Scientist: The target is a YopX domain-containing protein from Aeromonas. Its site combines strands and loops, with both aromatic and charged residues.

The target sequence is: MFGVDYRCFVSPNGKIKIRMMWASTVGWVGGYVQYGKNKDKITIVQVNYEEETNDEGRPYAVNSDWVEIIDGKVNGRYHFGYQGANFDNVFYINAKGKKFDFSQALENYEDCF

The starting binder, a nanobody numbered sequentially along its chain, is: DVQLVESGGGLVQPGGSLRLSCVASGFTFSARGMGWVRQAPGKGLEWVSEIERDGTTFYADSVKGRFAISRDNAKNTLYLQMNRLKPEDTAVYYCARGEPSFDILRMAGQGTQVTVSS

The two are predicted to dock like this:
């Protein structure tokens, strides 16, 4: 079964909006990010996935890292920290090491823009 | 397309009860874990409860003993029975589907408002 899931993120000043798509099928995950409705989709590749289990079961806390691929090269990295449905630690680190924080946006869940 | 339609919210006094419903379509309901997530005014999303395919249930500490999650696979419907409601239960409640590849709940609906006030 092929599944697609969208999430929206926004910078602290509200000026940068991101649509993230995660896709999955048996044994495979992939995704992209997009910085505007008419902007290119930037491929992201998962490079780390860690879940913290607990004695009570659900929900697990997850920390996942994805690198972006631009023109065949790794460029920057996204970190997604979440538990249940709540993203509480989302940031991007560019090629120079500068960190940009984002928060989850809930309006227009799949449109984002 | 996945659709989740929440209903059953409303205004209720402290100590009261409400039963939320969520009708699902666009996927095989019985093949997925499901859950409830809520957002209080000015707050982030809070995981409330989950029910797995086999009927196993899990609850946040803040609602254990007061809320009961259930599912009716024949009707593609998820339920949340909320008893002994408190003002801190005031929130928009969202139905959510489990996404096992990412260990995350996916919301798709508009939610249903629950307001607990004198």
């Amino acid at each position: 079964m092929f599944g697609v899931d969208y999430r929206c993120f926004v910078s602290p000043n509200g000026k940068i909006k991101i649509r993230m798509m995660w896709a999955s099928t048996v044994g495979w995950v992939g995704g992209y990010v997009q910085y505007g409705k008419n902007k290119d989709k930037i491929t992201i590749v998962q490079v780390n996935y860690e879940e913290e289990t607990n004695d009570e079961g659900r929900p697990y806390a997850v920390n996942s890292d994805w690198v972006e691929i631009i023109d065949g090269k790794v460029n920057g990295r996204y970190h997604f920290g979440y538990q249940g449905a709540n993203f509480d630690n989302v940031f991007y680190i560019n090629a120079k090491g500068k960190k940009f924080d984002f928060s989850q946006a809930l309006e227009n869940y799949e449109d984002c823009f | 397309d996945v659709q989740l339609v929440e209903s059953g919210g409303g205004l209720v006094q402290p100590g009261g009860s409400l039963r939320l419903s969520c009708v699902a379509s666009g996927f095989t309901f019985s093949a997925r874990g499901m859950g409830w997530v809520r957002q209080a005014p000015g707050k982030g999303l809070e995981w409330v409860s989950e029910i797995e395919r086999d009927g196993t249930t899990f609850y946040a500490d803040s609602v254990k003993g007061r809320f009961a999650i259930s599912r009716d696979n024949a009707k593609n419907t998820l339920y949340l029975q909320m008893n002994r409601l408190k003002p801190e239960d005031t929130a928009v409640y969202y139905c959510a589907r489990g996404e096992p590849s990412f260990d995350i709940l996916r919301m798709a609906g508009q939610g249903t408002q629950v307001t607990v006030s004198s």

Colleague: All the structures and binding effects here are computed estimates that experiments would have to confirm. Each variant is built on, and compared with, the incumbent, the best design so far.

Scientist: Does F102K, in the binder's CDR3 loop, damage the interface?

Colleague: Yes, predicted binding suffers badly. F102 rests against target W22, A23, S24, V29 and W66, with backbone hydrogen bonds to Y49 and Y82. With lysine, no reliable pose emerges, probably because this largely nonpolar patch suits a ring better than a charge.

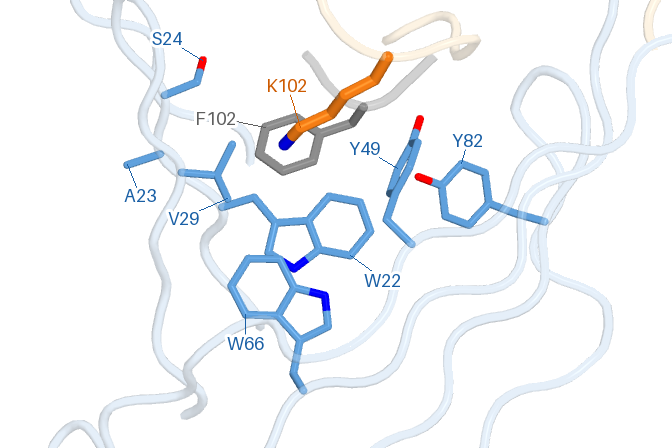
F102K laid onto the earlier pose near target W22, V29 and W66, with the old side chain gray, the new one orange and target residues blue. Each close-up shows one of several predicted models, with close polar atoms joined by dashes; the text follows the consensus of the predictions, so the two can differ.

Scientist: How does S101P, next door, fare against the incumbent?

Colleague: Far worse, by prediction. Serine only grazes target S24, V29 and Y49, yet the proline variant cannot be placed with confidence. Proline may restrict the backbone that positions binder F102.

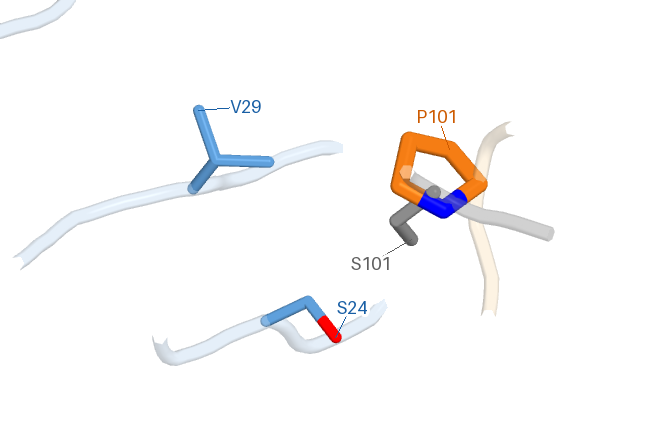
S101P laid onto the earlier pose, beside target S24 and V29.

Scientist: What's the effect of E52S, in CDR2?

Colleague: Positive, as modelled, so it becomes the incumbent. The glutamate only brushes target R58, and serine makes no lasting contact. Elsewhere, binder D61 no longer sits near the like-charged target E56, which may explain the gain.

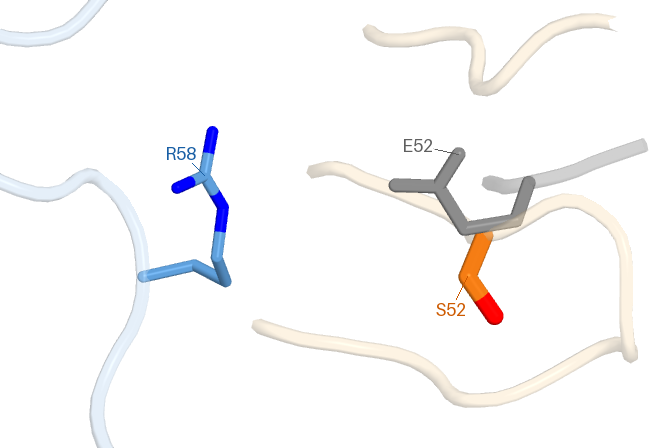
E52S beside target R58.

Scientist: With E50Y, would the binder hold on more firmly?

Colleague: No, much less firmly, the predictions say. Binder E50 forms a salt bridge with R58 in a target loop, and with tyrosine the pose becomes uncertain. Lost charge or added bulk could be responsible.

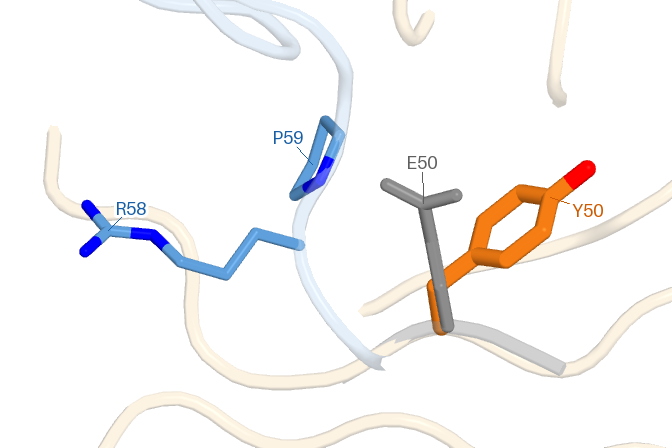
E50Y beside target R58 and P59.

Scientist: Does pairing F58E, just past CDR2, with L105N in CDR3 harm the interface?

Colleague: Yes, binding is expected to suffer greatly. Binder F58 lies against target R58, while L105 makes backbone hydrogen bonds to target R7 and G84. The variant has no dependable pose. Both swaps remove nonpolar surface, but their effects can't be separated.

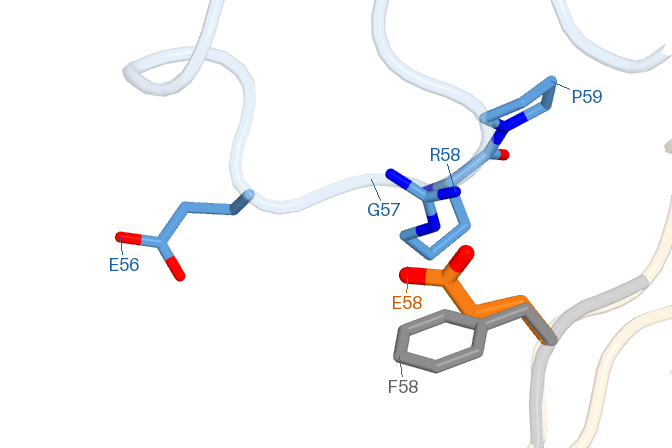
F58E laid onto the earlier pose, near target E56, G57, R58 and P59.

Scientist: How does S101W with F102I fare?

Colleague: It is predicted to fare far worse. Tryptophan reaches target T25, V26 and G27, more contact than serine offers. Isoleucine keeps target W22, V29 and the Y82 bond, but loses S24, W66 and the Y49 bond. The added packing may not make up for that, though neither swap is isolated.

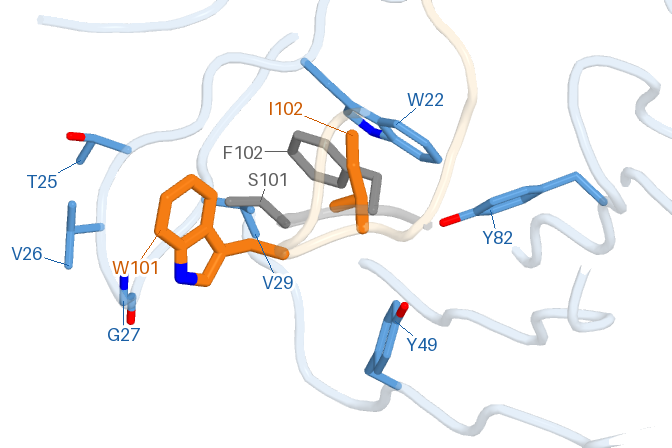
S101W and F102I near target W22, T25, V26, G27 and V29.

Scientist: What's the effect of D103N with I104V, both in CDR3?

Colleague: Positive in the predictions, and both carry forward. D103 has a salt bridge to target R58 but sits near the negative E51. Neutral asparagine gives up the bridge, hydrogen bonds to target Y49 and E51, and touches Y60. Valine keeps isoleucine's contacts with target R7, Y82 and F87. Binder L45 also gains a backbone hydrogen bond to target N86, and binder L105 settles against target G84 and A85. Relieved repulsion is plausible, but the credit belongs to the pair.

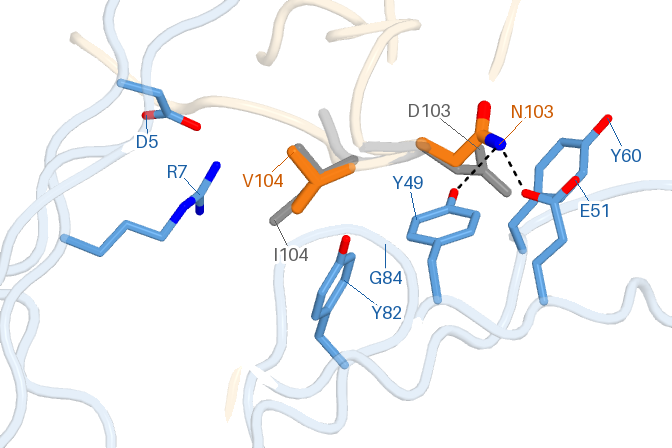
D103N and I104V near target R7, Y49, E51, Y60 and Y82.

Scientist: Would S52E, restoring the glutamate, give a firmer hold?

Colleague: Yes, the computed hold is firmer, making this the incumbent. Where serine has no stable contact, glutamate now lies against target R58 and forms a salt bridge, although binder L45 loses its bond to target N86. The preference at this position has reversed, perhaps because R58 is more available without binder D103.

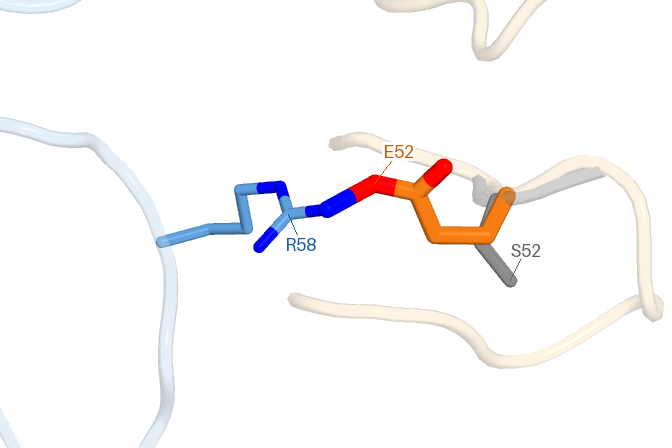
S52E beside target R58.

Scientist: Does F58L damage the interface?

Colleague: Yes, predicted binding drops sharply. The ring covers target E56, G57 and R58, whereas leucine finds no steady partner. Binder E52 loses its salt bridge, binder N103 loses target Y49 and Y60, and binder E99 nears the like-charged target D5. The ring seems to support contacts beyond its own.

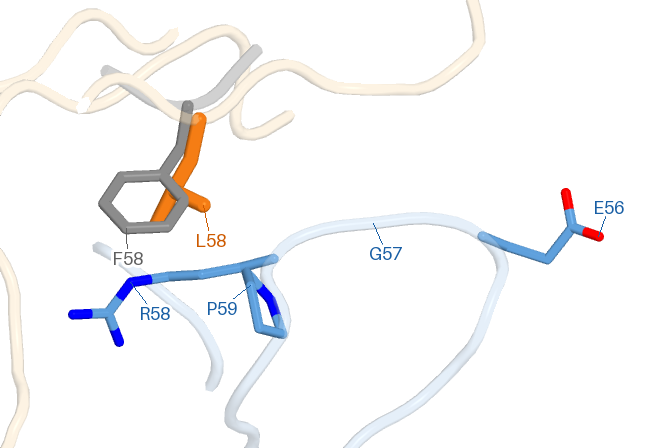
F58L near target E56, G57, R58 and P59.

Scientist: How does L105V compare with the incumbent?

Colleague: It fares far worse, as modelled. Valine keeps the packing against target G84 and A85 and the backbone bond to G84, but loses the one to R7. Binder G109 also loses its backbone hydrogen bond to target Y109. Branching so near the backbone may disturb the loop.

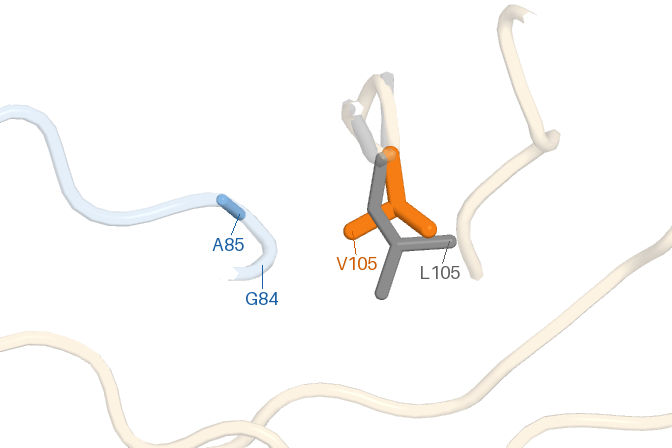
L105V beside target G84 and A85.

Scientist: And the effect of L105I with R106E?

Colleague: Strongly negative, by prediction. In the incumbent, L105 makes those backbone bonds, while R106 hydrogen bonds to the backbone of target V4 and rests on D5. The variant finds no convincing pose. Glutamate could repel D5, but isoleucine branches like valine and may contribute too.

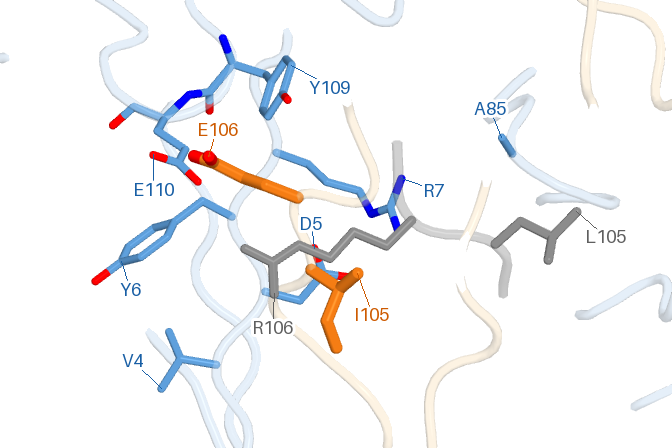
L105I and R106E laid onto the earlier pose, near target V4, D5, R7 and A85.

Scientist: Would L105W hold the target more firmly?

Colleague: No, it is expected to hold less firmly. Tryptophan retains leucine's contacts with target R7, G84 and A85, so those don't explain it. Elsewhere, binder F58 loses target E56 and binder G109 loses target Y109, suggesting that the larger ring nudges the fit.

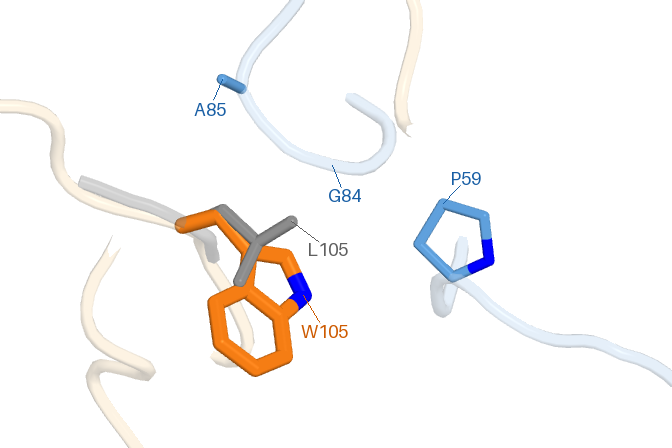
L105W near target P59, G84 and A85.

Scientist: Does E50P with F102I hurt the interface?

Colleague: Yes, modelled binding suffers severely. The pair removes both a salt bridge to target R58 and the ring lying on target W22, S24, V29 and W66. No trustworthy pose remains, and either swap could be the cause.

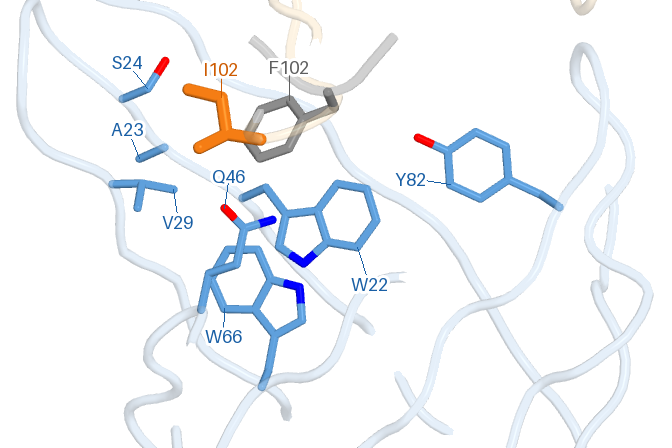
F102I near target W22, S24, V29, W66 and Y82.

Scientist: How does F102M fare?

Colleague: Far worse in the predictions. Methionine holds none of the ring's contacts, the binder shifts, and its V104 leaves target R7. Being nonpolar apparently isn't enough here.

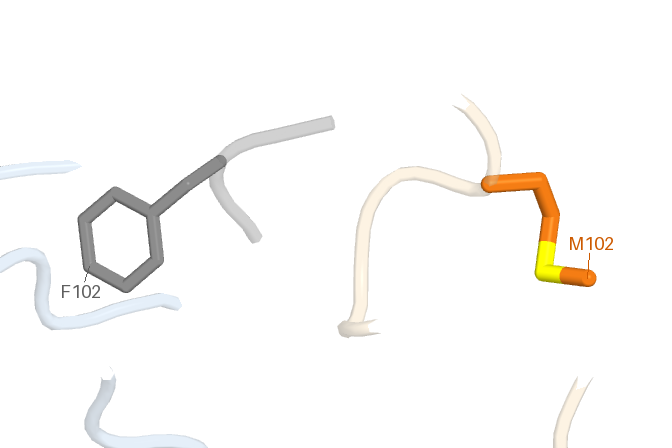
F102M with the old binder laid onto the new pose and no target residue near enough to draw.

Scientist: What's the effect of F102R?

Colleague: Strongly negative for computed binding. Arginine forms a salt bridge with target D5, touches W22 and has backbone bonds to Y49 and Y82, but gives up S24, V29 and W66. Binder V37 and V104 also lose target A85 and R7, respectively. The bridge seems a poor trade for the ring's packing.

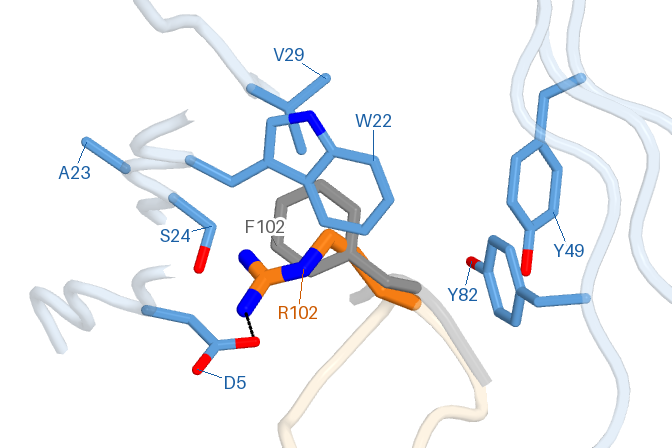
F102R near target D5, W22, Y49 and Y82.

Scientist: With F58S and S101Y together, would the hold be firmer?

Colleague: No, it is predicted to be much weaker. At 101, tyrosine turns a glancing contact into packing against target S24, T25 and V26. At 58, serine only skims target R58 and loses E56 and G57. Binder V37 and G109 lose their contacts too. Losing the F58 ring may matter most, as F58L suggests, but this pair can't settle that.

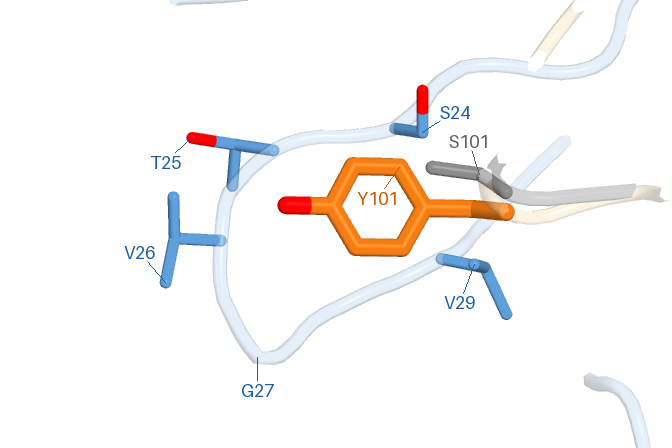
S101Y near target S24, T25, V26, G27 and V29.

Scientist: Which design comes out best overall?

Colleague: The one carrying D103N and I104V, with position 52 back at glutamate. It is predicted to bind far better than the start, with a confidently modelled interface.

Its sequence is: DVQLVESGGGLVQPGGSLRLSCVASGFTFSARGMGWVRQAPGKGLEWVSEIERDGTTFYADSVKGRFAISRDNAKNTLYLQMNRLKPEDTAVYYCARGEPSFNVLRMAGQGTQVTVSS

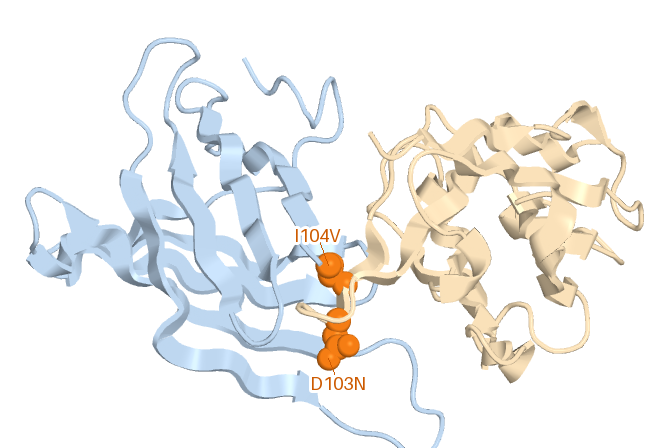
The final complex, with the target pale blue, the binder pale orange and the side chains changed by D103N and I104V as orange spheres.

Scientist: So what does this target want from a binder?

Colleague: The predictions favor phenylalanine at binder position 102, lying across target W22, S24, V29 and W66. They also favor surrounding target R58 with the binder's acidic E50 and E52 and aromatic W47 and F58, though E52 helps only alongside N103 and V104. That pair offers a neutral hydrogen bonding group to target Y49 and E51, and a small nonpolar side chain to R7, Y82 and F87.

Leucine is preferred at binder 105, with backbone bonds to target R7 and G84. Arginine at binder 106 plausibly suits target D5, while the binder's V37, L45 and M107 cover target A85.

The predictions argue against replacing either phenylalanine, removing the acid at 50, putting proline at 101, or using valine or tryptophan at 105. Glutamate at 106 and large rings at 101 also appear in poor variants, but only with other swaps, so their own effects remain uncertain.